User: One aspartate on this target, a DinB-like domain-containing protein from Bacillaceae, hydrogen-bonds to successive backbone positions in the tail of a 75-residue minibinder. How is the interface arranged around it?

Target: MNNLLNEFSSLIQTVPKIIISLSNTNYKPSPTKWSKKEILGHLCDSATMNHKRFIDRLSSNDELTLELYKQNSWVEINDYQNNYTIEEILTLWTALNSRFINVLSTISEDQWKLQYKSQNEETVTLSYLFTDYIDHMKHHLNQILG

Starting binder: MDDDDDDDDDDDLTYEERREKREKYREFQELFLEFQEEYEEAEANGGGPEVAIEALEEALILMLRLGGNSVYRFA

Co-folded model of the target and the binder:
């Protein structure tokens, strides 16, 4: 887990330095595809949701089911395309992930084994959920930078 | 935009090609982490970065191209 936390910390420090210099961040490839700003806004939504998932697991002894969210609706309602500059979205992204990594850095070995049930009744540990969070982030960062 | 659509590049790869891709990913990941640490140390010591931002960007982009097709489930 420490290696993944180190990678996450390095991404938080590096990604804004690189994305701030991109051109055409408002460009939409088609009406049904997100612009780079919308993708980064979606990563802010993901950070918000996953921070809550961790807080909820850590603050309850109850059996919990992992909640999904309407990702396209979040991007549309927030309207990252028209209501934000890339600088504002980067500031939000950095703050949300800095808050999240501060929580993650306090998690004990036993707490990483705490579980959600997925909606398919599969067991999902916090360790798996964090790995999944970073994989999802890297997928979308590749869409922005690759 | 739906984020559950994958590219199909990995479906076309042989076992050996997938193994080589994972090995290159780890190589670029290590370079990225090393360059990032050096960059932050130079910045903290009041000097200019010893690693150019362009090299750090290149290492990150190469790492993401190899690893950014990972399967994820929950977003």
């Amino acid at each position: 887990m420490n290696n993944l936390l180190n990678e996450f910390s390095s991404l938080i420090q590096t990604v804004p330095k690189i994305i701030i210099s991109l051109s055409n961040t408002n460009y939409k490839p088609s009406p049904t595809k997100w612009s780079k700003k919308e993708i980064l806004g979606h990563l802010c939504d993901s950070a918000t949701m996953n921070h809550k998932r961790f807080i909820d697991r850590l603050s309850s002894n109850d059996e919990l089911t992992l909640e999904l969210y309407k990702q396209n609706s979040w991007v549309e309602i927030n309207d990252y395309q028209n209501n934000y500059t890339i600088e504002e979205i980067l500031t939000l992204w950095t703050a949300l992930n800095s808050r999240f990594i501060n929580v993650l850095s306090t998690i004990s070995e036993d707490q990483w084994k705490l579980q959600y049930k997925s909606q398919n009744e599969e067991t999902v540990t916090l360790s798996y959920l964090f790995t999944d969070y970073i994989d999802h982030m890297k997928h979308h960062l590749n869409q922005i930078l690759g | 935009m739906d984020d559950d659509d994958d590219d199909d590049d990995d479906d076309d790869l042989t076992y050996e090609e997938r193994r080589e891709k994972r090995e290159k990913y780890r190589e670029f990941q290590e370079l990225f982490l090393e360059f990032q640490e050096e960059y932050e140390e130079a910045e903290a010591n009041g000097g200019g970065p010893e690693v150019a931002i362009e090299a750090l960007e290149e290492a990150l982009i190469l790492m993401l191209r190899l690893g950014g097709n990972s399967v994820y489930r929950f977003a």

Expert: The structures and effects on binding all come from computation, with nothing measured in an experiment. That aspartate is the target's D132. It holds the backbone of the binder's R73 and F74, while the F74 ring lies among target L66, V124, Y128 and L129. Binder helix 2 runs along the target from E7 to K17, and helix 3 reaches from target T14 and I18 across to K138, L141 and N142.

User: What does Q36Y/E43R do?

Expert: It ranks far worse than the starting design, which remains the incumbent. On helix 2, Q36 hydrogen-bonds to target S10 and E43 grazes target K17. The variant has no reliable placement. A bulky ring beside serine or a positive charge beside lysine could be responsible, but the pair does not separate them.

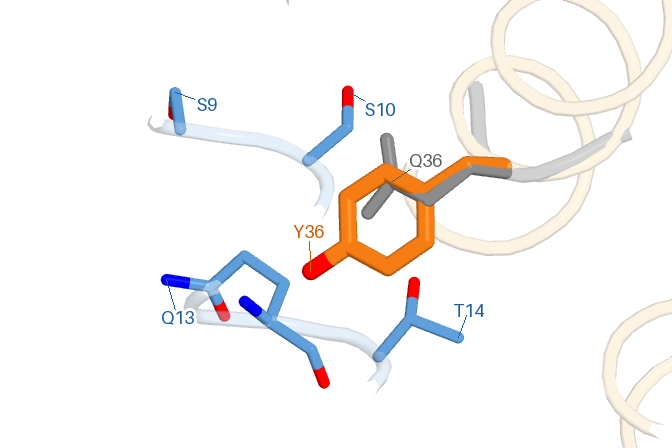
Q36Y laid onto the earlier pose, with the old side chain gray, the new one orange, and target S9, S10, Q13 and T14 blue. Here and below, any dashes link polar atoms that lie close in one sampled model; the discussion ignores those that don't recur across predictions.

User: How about F32L?

Expert: This mutation is predicted to impair binding severely. F32, on helix 2, rests against target S10, L11 and T14, and with leucine the binder's position becomes uncertain. Leucine is still hydrophobic, so the patch probably needs the breadth of the ring.

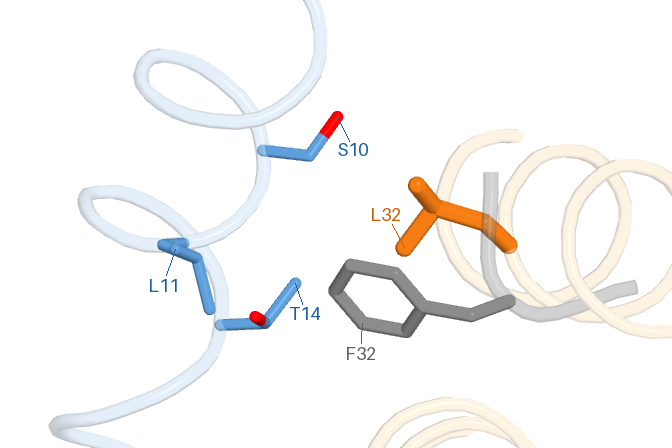
F32L beside target S10, L11 and T14.

User: And Q36M/L62A/Y72H?

Expert: The variant ranks worse. In the incumbent, Q36 bonds to target S10, L62 on helix 3 has no lasting target contact, and Y72 in the tail lies against target D135, H136 and H139. The new contacts cannot be trusted. Methionine lacks glutamine's hydrogen-bonding amide, a possible cost, though no mutation is isolated here.

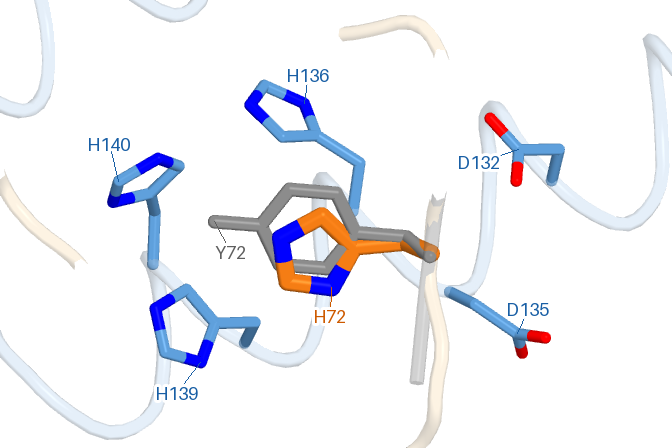
Y72H with target D135, H136 and H139.

User: What happens with F32L/E43Q?

Expert: The pair is predicted to be strongly deleterious. It removes the ring lying on target S10, L11 and T14, neutralizes a charge near target K17, and yields no dependable pose. Since F32L alone is so costly, this says little about E43Q.

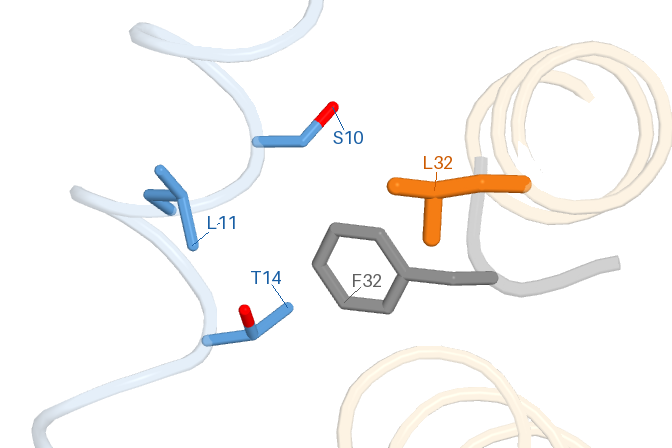
F32L against target S10, L11 and T14.

User: How does I53F fare?

Expert: It ranks far below the incumbent. I53, on helix 3, leans on target K17, whereas the phenylalanine variant cannot be placed with confidence. The space beside the lysine's hydrocarbon stem may suit a compact branched side chain better than a rigid ring.

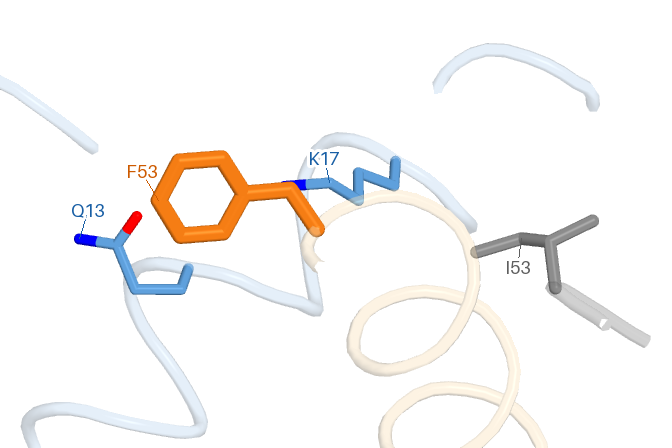
I53F laid onto the earlier pose, near target Q13 and K17.

User: What about I61R/Y72H?

Expert: This variant ranks better and becomes the incumbent, carrying both mutations forward. On helix 3, I61 only brushes target L145, while R61 lies against it and hydrogen-bonds to its backbone. H72 keeps the tyrosine's contacts with target D135, H136 and H139. Elsewhere, binder L60 gains packing with target L145 and binder A75 with target Y69, while binder M1 leaves target W34.

Arginine plausibly suits this spot because its long stem can cover a leucine while its tip reaches a backbone carbonyl. Still, neither mutation is tested alone, so the credit belongs to the pair.

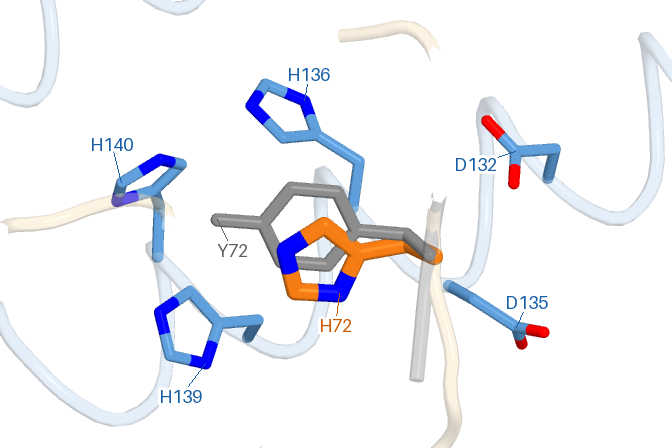
Y72H among target D132, D135, H136, H139 and H140.

User: Where does Y25Q/Y39I/E57W land?

Expert: It ranks far worse. On helix 2, Y25 hydrogen-bonds to target E7 and K138 and Y39 covers target K17, while E57 on helix 3 touches target I18. No trustworthy arrangement emerges for the variant. Glutamine may be too short to span E7 and K138, or tryptophan too large beside I18.

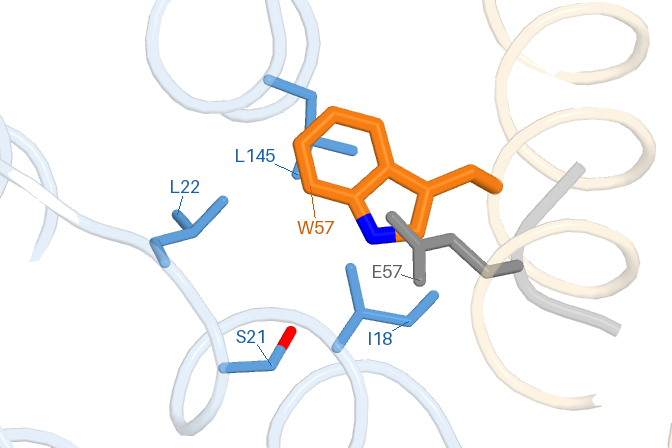
E57W near target I18, S21, L22 and L145.

User: What is the prediction for D3W/F32L/R73T?

Expert: Binding is predicted to be greatly impaired. D3, on helix 1, has a backbone hydrogen bond with target Q143, and R73 forms a salt bridge with target E122 besides its backbone bond to D132. The variant's contacts are unresolved. Threonine cannot make that salt bridge, but F32L could explain the drop by itself.

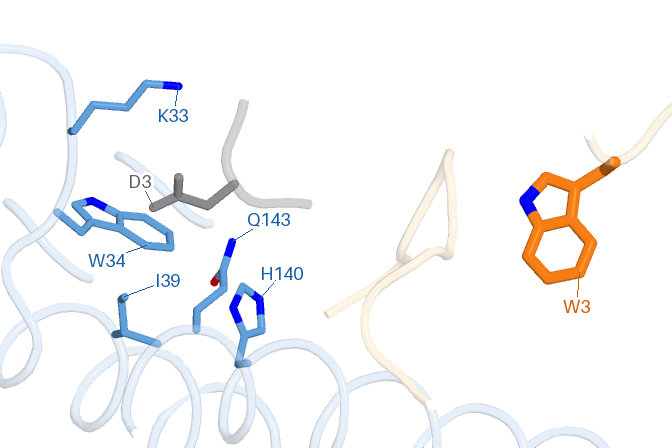
D3W laid onto the earlier pose, with target K33, W34, H140 and Q143.

User: And D4T/Y25E/H72S?

Expert: Together they are predicted to be highly deleterious. D4 only skims target H140, but Y25 links target E7 and K138, and H72 lies on target D135, H136 and H139. The variant finds no convincing pose. Glutamate might repel E7, and serine would cover much less surface than histidine.

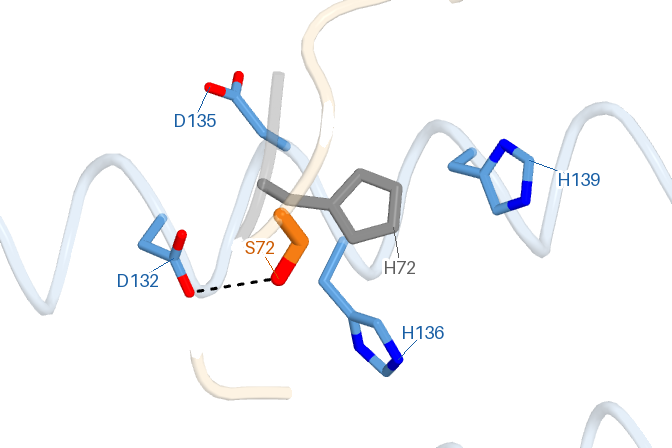
H72S beside target D132, D135, H136 and H139.

User: What comes of M1Q/L56F?

Expert: That variant ranks much worse. The binder's terminal M1 has only glancing contact with target T32 and N72, while L56 on helix 3 sits against target T14. The new placement is uncertain. Crowding at T14 seems a likelier cause than the change at the chain's end, though neither is isolated.

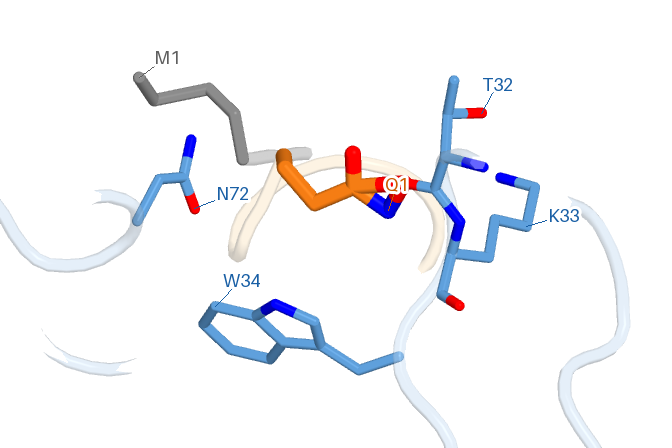
M1Q with target T32, K33, W34 and N72.

User: How does D2P/D3Q/N69E compare?

Expert: It is predicted to be beneficial, and all three mutations enter the incumbent. On helix 1, D2 grazes target K33 and D3 has its backbone bond with target Q143, but neither P2 nor Q3 holds a steady contact. Position 69, on helix 3, has none before or after. The contacts do not explain the gain.

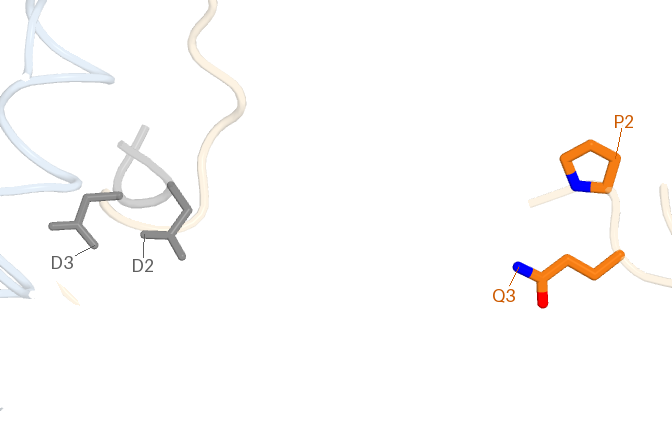
D3Q and D2P, with the old binder laid onto the new pose and no target residue close enough to draw.

User: What does E43Q do alone?

Expert: It is predicted to impair binding sharply. In this incumbent, E43 on helix 2 forms a salt bridge with target K17, and with Q43 the complex is no longer reliably modelled. Glutamine has nearly the same size and shape as glutamate, which suggests that the negative charge matters.

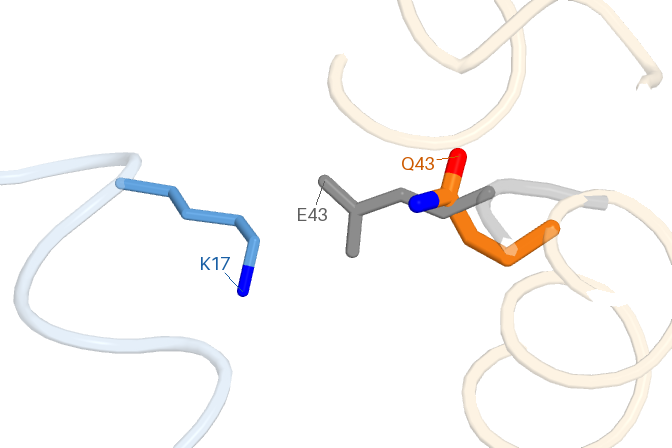
E43Q beside target K17.

User: And E57V?

Expert: It ranks worse. Valine still touches target I18 from helix 3, as glutamate does. However, binder I53 loses contact with target K17 and I18, and binder R61 loses its packing against target L145. The short, branched side chain may alter how the helix sits, so keeping the local contact does not guarantee keeping those nearby.

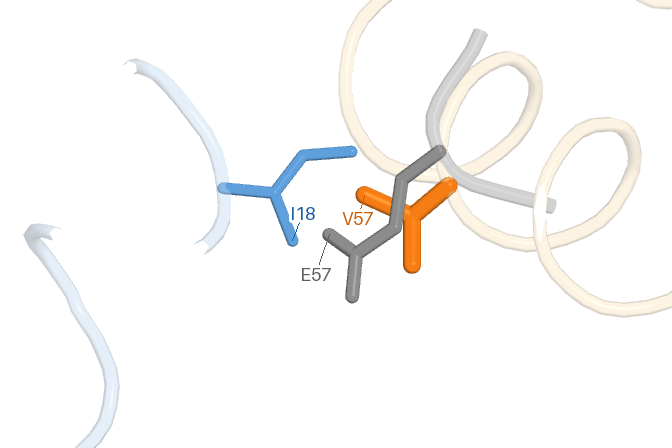
E57V against target I18.

User: What about R61K/L64A?

Expert: The prediction is strongly deleterious. On helix 3, R61 holds target L145 through packing and a bond to its backbone, and L64 nestles among target K138, L141 and N142. The variant lacks a credible pose. Alanine probably leaves a gap, and lysine may not reproduce arginine's bonding geometry, but their shares are unknown.

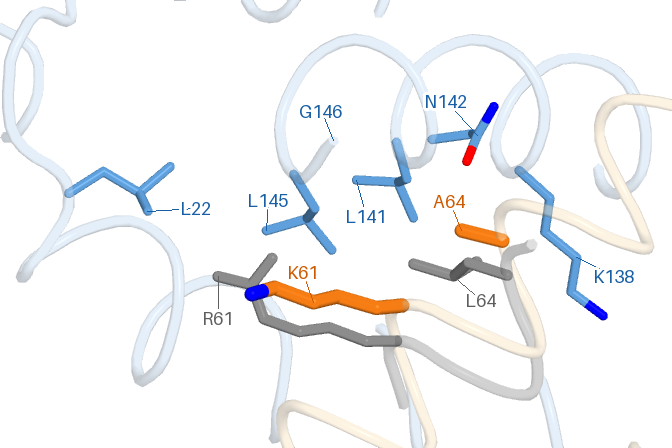
L64A and R61K with target K138, L141, N142 and L145.

User: How does D5E fare?

Expert: It is predicted to be neutral, so the incumbent keeps D5. Neither side chain steadily engages the target from this helix 1 position, and the charge is unchanged.

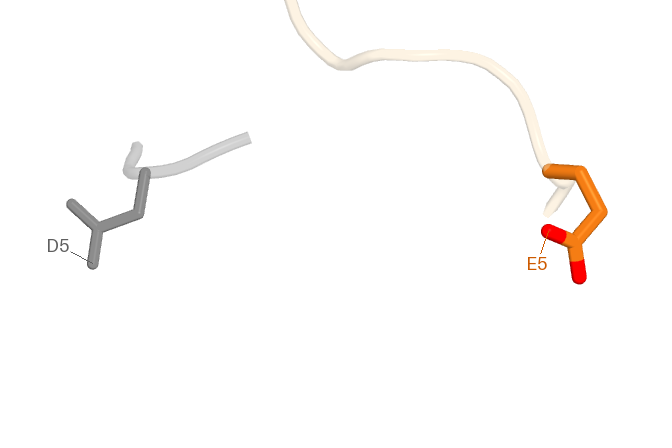
D5E, with the old binder laid onto the new pose and no target residue within drawing range.

User: What happens with L56T/R61Y/F74H?

Expert: The variant ranks far worse. L56 meets target T14, R61 meets target L145, and F74 fills the pocket lined by target L66, S118, V124, Y128, L129 and D132. The replacements cannot be located with confidence. Polar histidine may suit that largely hydrophobic pocket poorly, though either helix 3 mutation could also contribute.

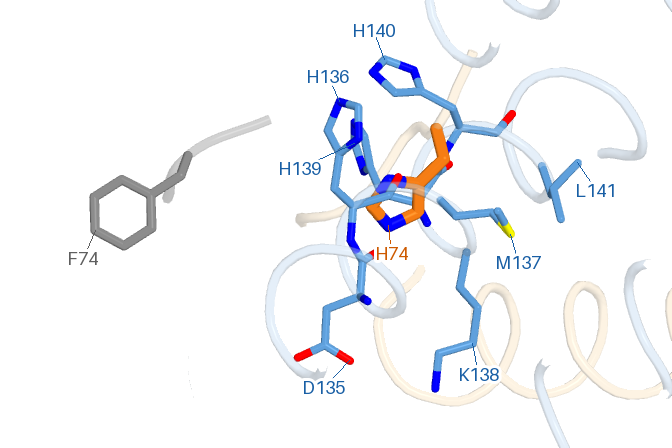
F74H laid onto the earlier pose, with target residues D135 through L141.

User: And L33Y?

Expert: This mutation is predicted to improve binding and joins the incumbent. On helix 2, L33 only skims target N6, E7 and S10, whereas Y33 settles against E7 and S10. Binder Q36 gains hydrogen bonds to target T14 and the backbone of S10, although binder F32 loses contact with target L11. The larger ring, with its polar tip, probably covers this polar surface better and may help seat the helix.

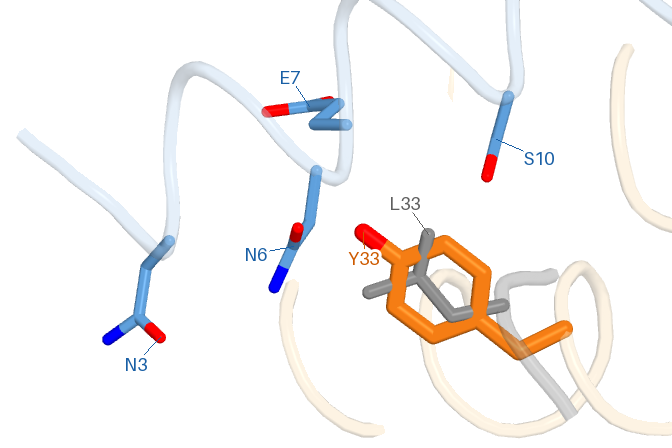
L33Y beside target N3, N6, E7 and S10.

User: What does E17Q/R26E do?

Expert: It ranks about the same, and the incumbent stays. Both positions are on helix 2 and have no persistent target contact before or after, which may be why even a charge reversal is tolerated.

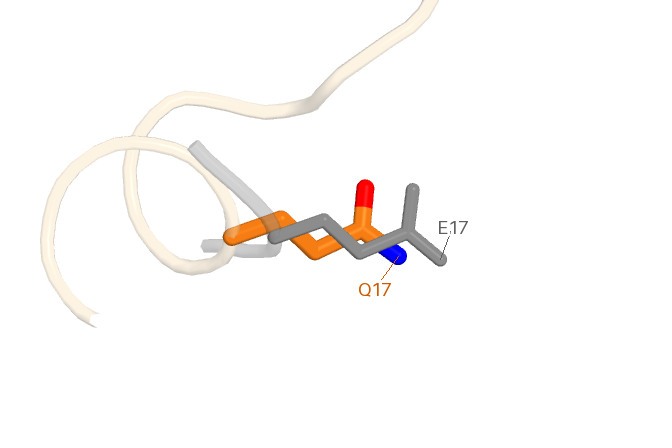
E17Q, with no target residue near enough to draw.

User: Which design is best overall?

Expert: The best carries D2P/D3Q/L33Y/I61R/N69E/Y72H. It ranks far better than the start, and its interface is predicted with confidence.

Its sequence: MPQDDDDDDDDDLTYEERREKREKYREFQELFYEFQEEYEEAEANGGGPEVAIEALEEALRLMLRLGGESVHRFA

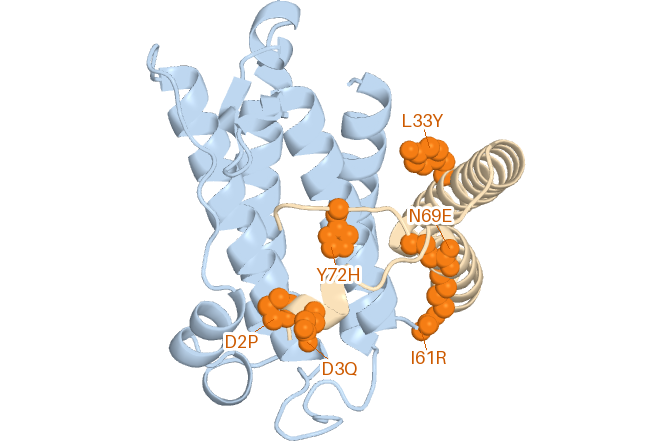
The whole final complex, with the target pale blue, the binder pale orange and side chains that differ from the start as orange spheres.

User: What does this target want from a binder?

Expert: On binder helix 2, the predictions favor aromatic rings against the target's E7 to T14 stretch: phenylalanine over leucine at 32, and tyrosine over leucine at 33. They also favor a negative charge at 43 near target K17, although that salt bridge is not a steady feature of the final model. Y25, Q29 and Q36 supply hydrogen bonds, but none is tested alone.

On helix 3, they favor isoleucine over phenylalanine at 53 and glutamate over valine at 57. With support only from combined mutations, they also favor leucines at 56 and 64 and an arginine at 61 that reaches the backbone of target L145.

In the tail, the favored design has a ring at 72 against target H136 and H139, a positive R73 facing target E122, and hydrophobic F74 in its pocket, with the backbone bonded to target D132. The predictions argue against shrinking the side chains that cover these surfaces, adding bulk at 53 or perhaps 56, and removing the charge at 43.